Researcher: The target is a thioredoxin family protein from an unclassified Anabaena, possibly just one domain of it.

Target sequence: MQAHQAKYPQIVNAEELQELISRSDLLLLVVFFSPVCGPSHLIESVLADVSVKMQSKVKIVKIDSEAYSNLASHYQVHPLPTLLVFQDGKLIGKIEEEESKKLMSSANLIQRLQPFMKNHSVAD

Starting antibody Fv: VH: EVQLVESGGGLVQPGGSLRLSCAASGFTLSDYIMSWVRQAPGKGLEWVSLITVFGLIGYADSVKGRFIISRDNSKNTLYLQMNSLRAEDTAVYYCARIGRLDRFDVWGQGTTVTVSS VL: DIQLTQSPSFLSASVGDRVTITCRASQGKNSVFAWYQQKPGKAPKLLIYGATKLHSGVPSRFSGSGSGTEFKLTISSLQPEDFATYYCQQSKSWRSITFGQGTRLEIK

Co-folded model of the target and the binder:
Amino acid sequence: MQAHQAKYPQIVNAEELQELISRSDLLLLVVFFSPVCGPSHLIESVLADVSVKMQSKVKIVKIDSEAYSNLASHYQVHPLPTLLVFQDGKLIGKIEEEESKKLMSSANLIQRLQPFMKNHSVAD
Amino acid sequence: EVQLVESGGGLVQPGGSLRLSCAASGFTLSDYIMSWVRQAPGKGLEWVSLITVFGLIGYADSVKGRFIISRDNSKNTLYLQMNSLRAEDTAVYYCARIGRLDRFDVWGQGTTVTVSS
Amino acid sequence: DIQLTQSPSFLSASVGDRVTITCRASQGKNSVFAWYQQKPGKAPKLLIYGATKLHSGVPSRFSGSGSGTEFKLTISSLQPEDFATYYCQQSKSWRSITFGQGTRLEIK
Repeated sequence: MQAHQAKYPQIVNAEELQELISRSDLLLLVVFFSPVCGPSHLIESVLADVSVKMQSKVKIVKIDSEAYSNLASHYQVHPLPTLLVFQDGKLIGKIEEEESKKLMSSANLIQRLQPFMKNHSVAD
Repeated sequence: EVQLVESGGGLVQPGGSLRLSCAASGFTLSDYIMSWVRQAPGKGLEWVSLITVFGLIGYADSVKGRFIISRDNSKNTLYLQMNSLRAEDTAVYYCARIGRLDRFDVWGQGTTVTVSS
Repeated sequence: DIQLTQSPSFLSASVGDRVTITCRASQGKNSVFAWYQQKPGKAPKLLIYGATKLHSGVPSRFSGSGSGTEFKLTISSLQPEDFATYYCQQSKSWRSITFGQGTRLEIK
């Protein structure tokens, strides 16, 4: 019997995020959100579903854009939610909300992650 | 090509100050964890300090309170301000880039600091 | 607070020998390891990272092994250009980085 766990993305602070970027073997998806912004909450179930379906390939975490505005500015995060894609310690992509309906689908997010899932050589 | 070039080393008296610079080329310094590592004559490597992408800073206990790491992203340059220098700070100081899994993957050739009366 | 001890501190061996350098840490949980080679008058060079991963351009005679608190660097067939000092490095977190005291390898 296969246990199927809902894996809601962990909310991390800057130290935890630096550690994840430094250590993750998986594609790391960093979701900038606002606790007071309705659209930021709408993709929570999608993120949980993708986290389970891609658990061997992708790690998903969330960071509060309001609490870490300097970090959001560093990565030029403007719309929320914005998803940053890290691999091998480097930012390799950014997924911004273009249409909120498209980000409401696990299949759509998985498809948008496919270009990043190729065998990416270590940059530098 | 990826390169780090240290400068600013020299002879200084105990209690004095010195500022080291490390110019980075071939990559954007602010996208990496950057570090200083030193090596006293005839001795092993000693980690000194680092600054992360997010501006978090760590120091070895031996330099905490005396050394200040910083960076200037507009100049793509890392700095080490060394104050209250002691004879045991005499070393070659290397600038290094830290990649994933905390590997020191790029090193400069070092700059020599001598603290002597 | 992390202590990292290499053994032996000094090693003399012949070309073609298999040599092993051991690095022992006081703590191993949530840590990563790397190995460096340094020749006289030169900056260190990365050999192995993540305990076992060979850095690009490093000859395949170098390998890393180990887990927990004990890690080894092995040179399977020593070459004349391998005379150097070797350092292990442990990082428990991004701000907790320690180097071993070094192992000086001389070729007979």

Where is the site?

Modeller: It centres on the target's helix from Ala14 to Arg23 and the following loop with Asp25. Nearby are helical Leu71, His74 and Tyr75, and a strand-and-loop stretch from Phe86 to Leu91 that includes Asp88. Numbering is sequential along each chain. All structures and outcomes here come from computation, not experiment.

Researcher: What happens with heavy-chain Arg100Gly and light-chain Arg95Ser?

Modeller: The pair is expected to hurt. Arg100, in CDR-H3, forms salt bridges with the target's Asp25 and Asp88, whereas glycine offers only a backbone hydrogen bond to Asp88. Arg95, in CDR-L3, pairs with the target's Glu15, which serine does not engage. Removing positive charge opposite these acids is the likely cost, though the two effects cannot be separated.

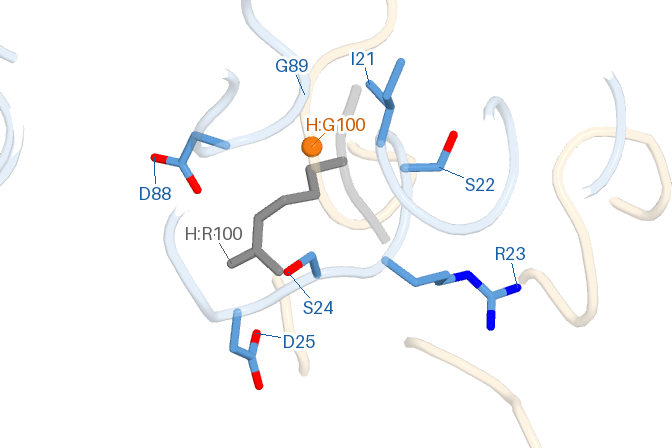
Heavy-chain Arg100Gly near target Asp25 and Asp88, with the old side chain gray, the new one orange and target residues blue. Throughout, dashed lines are the polar contacts of just the one model drawn; a bond that most other predictions lack is treated as absent in the text.

Researcher: And heavy-chain Arg100Leu with light-chain Ser93Thr?

Modeller: This variant is expected to hurt badly. Ser93 only grazes the target's Glu19 and Arg23, while Arg100 holds salt bridges that leucine cannot form. That suggests an explanation, but the variant's placement is too uncertain to describe new contacts. The starting design remains the current lead.

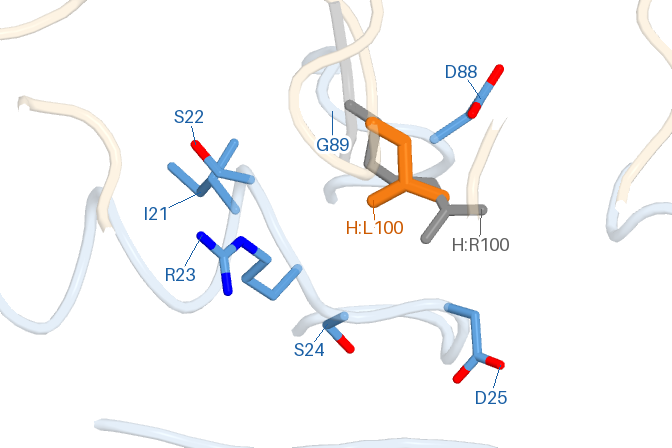
Heavy-chain Arg100Leu with target Ser22, Asp25 and Asp88.

Researcher: What about heavy-chain Phe54Ile?

Modeller: It is expected to help, and becomes the current lead. In CDR-H2, phenylalanine lies against the target's Leu17, Gln18, Ile21, Leu71 and Tyr75. Isoleucine gives up Ile21 but reaches Ala14, and both its backbone and heavy-chain Thr52 gain hydrogen bonds to Gln18. Although some packing elsewhere is lost, the smaller hydrophobic side chain may let the loop settle better against the helix.

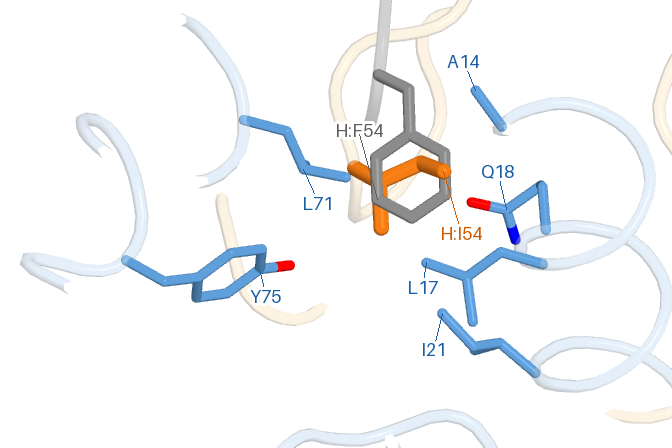
Heavy-chain Phe54Ile among target Ala14, Leu17, Gln18, Ile21, Leu71 and Tyr75.

Researcher: How does heavy-chain Ile54Thr fare with light-chain Arg95Leu?

Modeller: Together they are expected to hurt a great deal. Threonine adds a hydrogen bond to the target's Gln18 but loses Ala14 and Tyr75, and Leu95 drops the salt bridge to Glu15. Poorer coverage of a hydrophobic patch and the missing charge could both contribute.

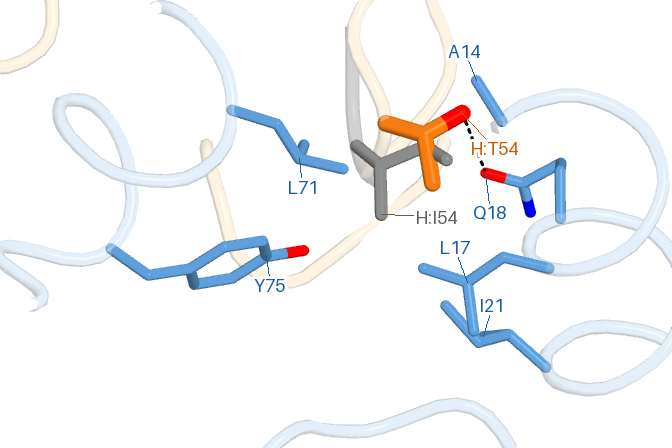
Heavy-chain Ile54Thr with target Ala14, Gln18, Leu71 and Tyr75.

Researcher: What does heavy-chain Gly99Leu do?

Modeller: In this design it is expected to hurt. The CDR-H3 glycine has no lasting target contact, and leucine merely brushes Asp88, Gly89 and Lys90. Nearby, heavy-chain Arg100 gains hydrogen bonds to the target's backbone, but Leu101 loses its bond to the target's Ser22, and Asp102 its salt bridge to Arg23. The added bulk seems to disturb its neighbours.

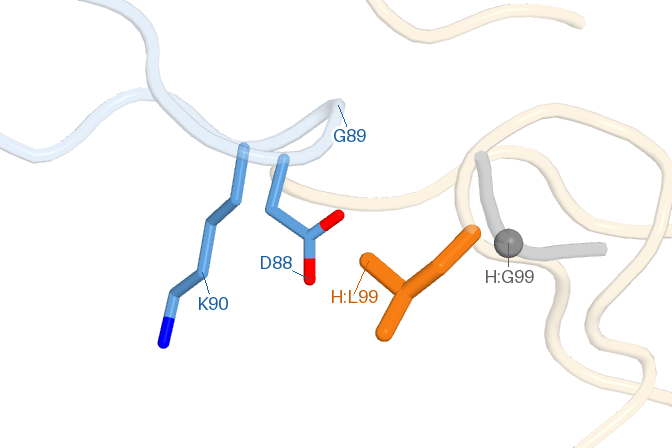
Heavy-chain Gly99Leu beside target Asp88, Gly89 and Lys90.

Researcher: And heavy-chain Ile54Leu with light-chain Ser91Asn?

Modeller: That combination is expected to hurt. Leucine covers much the same target patch as isoleucine, trading Ala14 for Ile21. In CDR-L3, Ser91's backbone hydrogen bond to the target's Arg23 fades to a faint contact with asparagine. Either change could outweigh the bonds gained elsewhere.

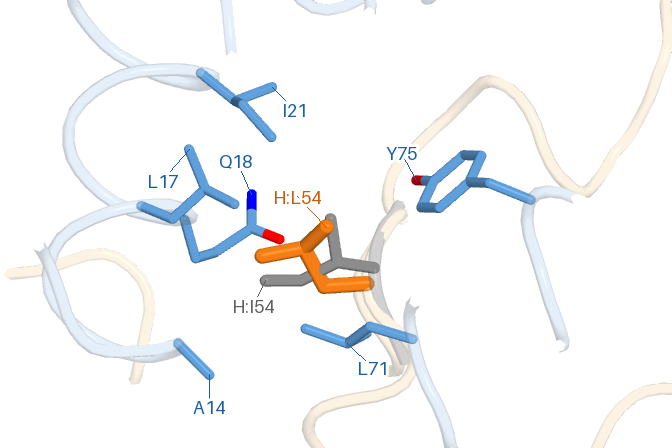
Heavy-chain Ile54Leu with target Ala14, Leu17, Ile21 and Tyr75.

Researcher: What about Tyr32Arg and Leu101Tyr, both heavy-chain?

Modeller: They are expected to hurt. Tyr32, in CDR-H1, lightly touches the target's Lys90, so arginine there brings like charges together. Tyr101 keeps the backbone bond to the target's Ser22 and adds a hydrogen bond to Asp25, while heavy-chain Ile54 loses its bond to Gln18. Repulsion is plausible, but may not be the cause.

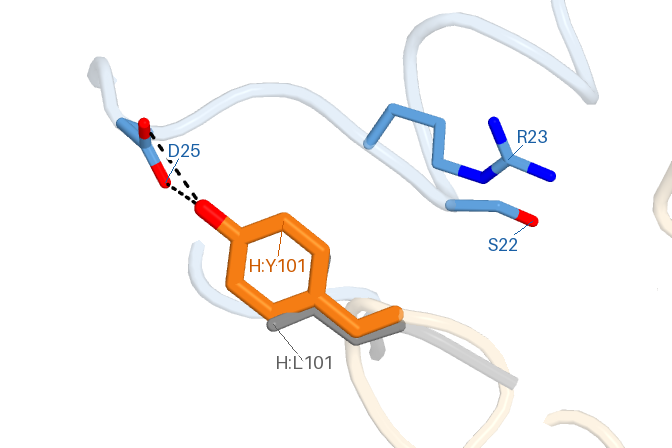
Heavy-chain Leu101Tyr with target Ser22, Arg23 and Asp25.

Researcher: And heavy-chain Leu101Tyr alone?

Modeller: It too is expected to hurt, so the previous setback does not require Arg32. Tyrosine again gains the target's Asp25, and heavy-chain Ile54 again loses its bond to Gln18. Perhaps accommodating the ring shifts the antibody enough to cost more than the new bond returns.

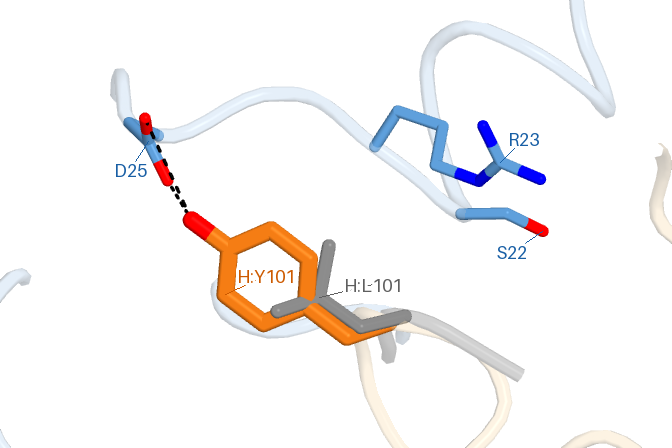
Heavy-chain Leu101Tyr, as a single mutation, beside target Ser22, Arg23 and Asp25.

Researcher: How about heavy-chain Tyr32Trp with heavy-chain Leu101Phe?

Modeller: This pair is expected to hurt severely. Tryptophan loses tyrosine's light contact with the target's Lys90, and phenylalanine retains the backbone bond to Ser22. These small differences do not explain so large a drop.

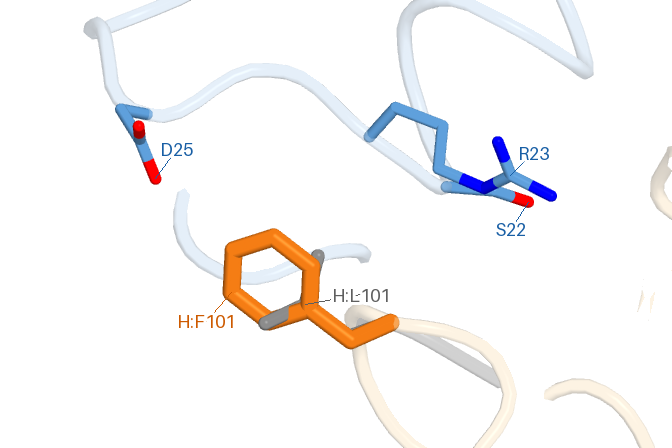
Heavy-chain Leu101Phe with target Ser22, Arg23 and Asp25.

Researcher: What comes of Val53Ile and Asp102Glu in the heavy chain?

Modeller: They are expected to make little difference, so the Phe54Ile design stays the current lead. Like valine, Ile53 only skims the target around Tyr75 and Phe86, and Glu102 preserves the salt bridge to Arg23. Heavy-chain Arg103 gains a salt bridge to the target's Asp88 while Ile54 loses its bond to Gln18, possibly an even trade.

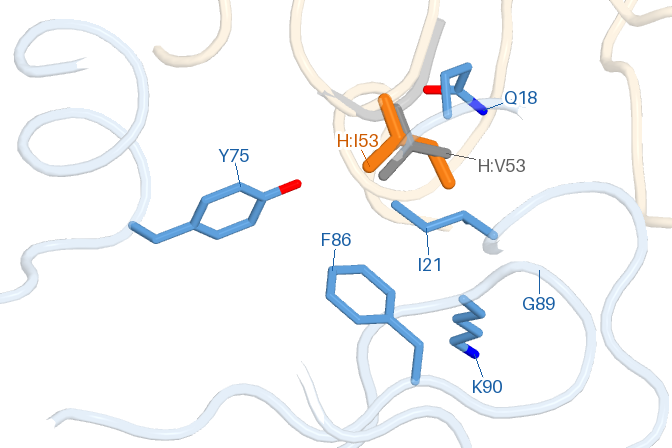
Heavy-chain Val53Ile near target Ile21, Tyr75 and Phe86.

Researcher: And heavy-chain Leu56Ile with heavy-chain Leu101Ile?

Modeller: These are expected to hurt substantially. Position 56, in CDR-H2, keeps the target's Glu15 but exchanges Ala14 for Gln18. Ile101 loses the backbone bond to Ser22, and light-chain Asn30 and Ser91 lose theirs to the target's Arg23. Isoleucine branches closer to the backbone than leucine, which may crowd one or both positions.

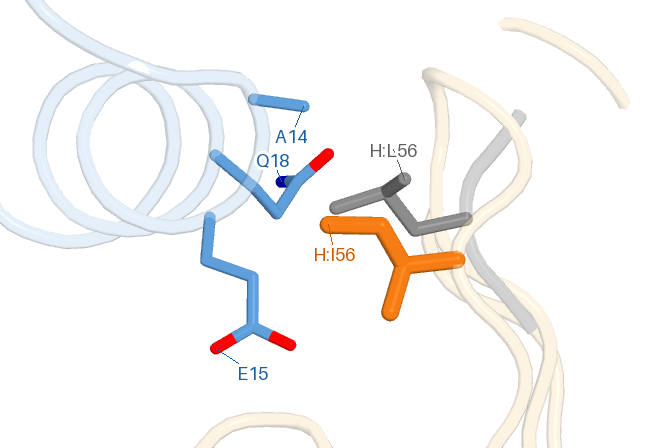
Heavy-chain Leu56Ile with target Ala14, Glu15 and Gln18.

Researcher: What about heavy-chain Ile33Gln with heavy-chain Thr52Ala?

Modeller: The pair is expected to help, and both mutations enter the current lead. Ile33, in CDR-H1, hardly reaches the target's Gln18, whereas glutamine hydrogen-bonds to it. Ala52 surrenders threonine's bond to Gln18 but still rests against it, perhaps making room for the new partner. Heavy-chain Tyr32 also gains a hydrogen bond to the target's Lys90, and Arg103 a salt bridge to Asp88. Neither mutation can be credited alone.

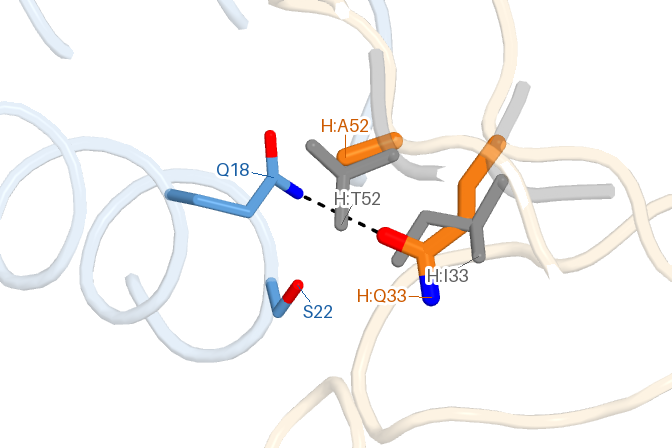
Heavy-chain Ile33Gln and Thr52Ala with target Gln18 and Ser22.

Researcher: How do heavy-chain Arg103Val and light-chain Trp94His fare?

Modeller: They are expected to hurt greatly. Valine removes Arg103's salt bridges to the target's Asp88 and Asp124, and heavy-chain Arg100 loses its own to Asp88. Trp94, in CDR-L3, spreads across the target's Glu15, Gln18 and Glu19, while the smaller histidine keeps only a hydrogen bond to Glu15. Lost charge pairing and lost surface coverage may both matter.

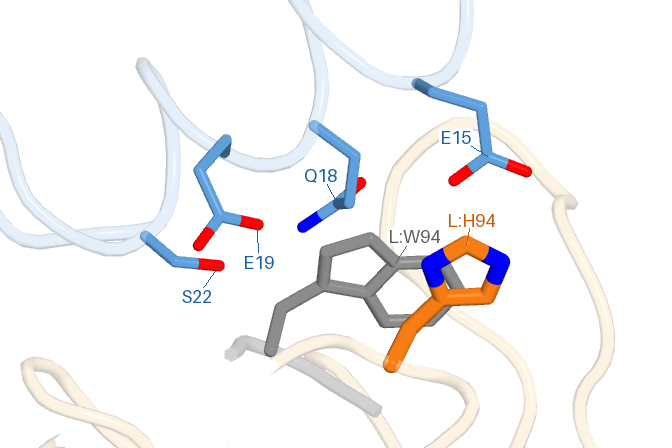
Light-chain Trp94His with target Glu15, Gln18 and Glu19.

Researcher: And heavy-chain Gly99Leu with heavy-chain Asp102Asn?

Modeller: Together they are expected to help, and this variant becomes the current lead. Leu99 only brushes the target's Asp88 and Lys90, and Asn102 gives up the Arg23 salt bridge for a faint contact with Ser22. Heavy-chain Asp31 now meets the target's Leu91, and Arg100 gains a bond to the Arg23 backbone while losing its Asp25 salt bridge. These trades do not clearly explain the gain. Gly99Leu alone was unfavorable earlier, so its effect may depend on Asn102 or on the mutations at 33 and 52.

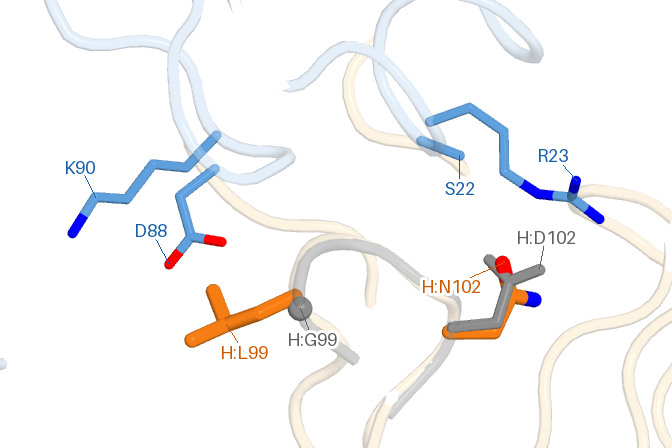
Heavy-chain Asp102Asn and Gly99Leu with target Ser22, Arg23, Asp88 and Lys90.

Researcher: What about heavy-chain Ile54Pro with heavy-chain Arg103Lys?

Modeller: This variant is expected to hurt considerably. Lysine preserves the salt bridge to the target's Asp88, but proline leaves Ala14, Leu17 and Gln18, touching Leu71 and His74 instead. Heavy-chain Asp31 and Val53 also lose backbone bonds to the target's Leu91 and Tyr75. Proline's constrained backbone may reshape CDR-H2, though lysine's share is unknown.

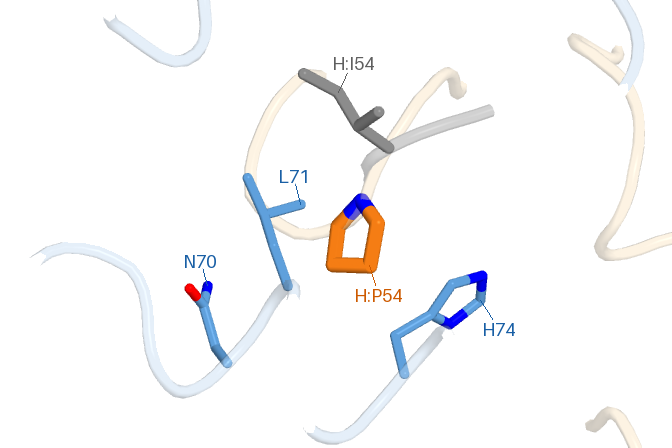
Heavy-chain Ile54Pro with target Asn70, Leu71 and His74, the old binder laid onto the new pose.

Researcher: Which design comes out best overall?

Modeller: The one carrying heavy-chain Ile33Gln, Thr52Ala, Phe54Ile, Gly99Leu and Asp102Asn, with the light chain unchanged. It is predicted to be far better than the start, with a confidently modelled interface.

Final sequence: VH: EVQLVESGGGLVQPGGSLRLSCAASGFTLSDYQMSWVRQAPGKGLEWVSLIAVIGLIGYADSVKGRFIISRDNSKNTLYLQMNSLRAEDTAVYYCARILRLNRFDVWGQGTTVTVSS VL: DIQLTQSPSFLSASVGDRVTITCRASQGKNSVFAWYQQKPGKAPKLLIYGATKLHSGVPSRFSGSGSGTEFKLTISSLQPEDFATYYCQQSKSWRSITFGQGTRLEIK

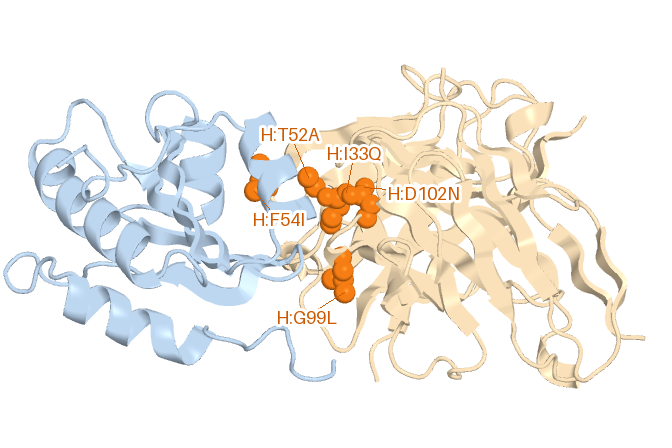
The whole final complex, with the target pale blue, the binder pale orange and side chains that differ from the start as orange spheres.

Researcher: So what does this target want from a binder?

Modeller: The predictions favor a compact hydrophobic side chain, isoleucine, at heavy-chain 54 against the target's Ala14, Leu17 and Leu71. They favor heavy-chain Gln33 with a small Ala52 at the target's Gln18, and light-chain Trp94 across the same helix. The target's acids appear to suit positive partners, with heavy-chain Arg100 and Arg103 at Asp88 and light-chain Arg95 at Glu15. The target's Ser22 and Arg23 are held largely through the antibody's backbone, and a salt bridge to Arg23 is dispensable in the design with heavy-chain Leu99 and Asn102.

The predictions argue against aromatic rings at heavy-chain 101, where leucine fares best. They also discourage removing those arginines, shrinking light-chain Trp94 or placing threonine or proline at heavy-chain 54, although each of these warnings rests on paired mutations.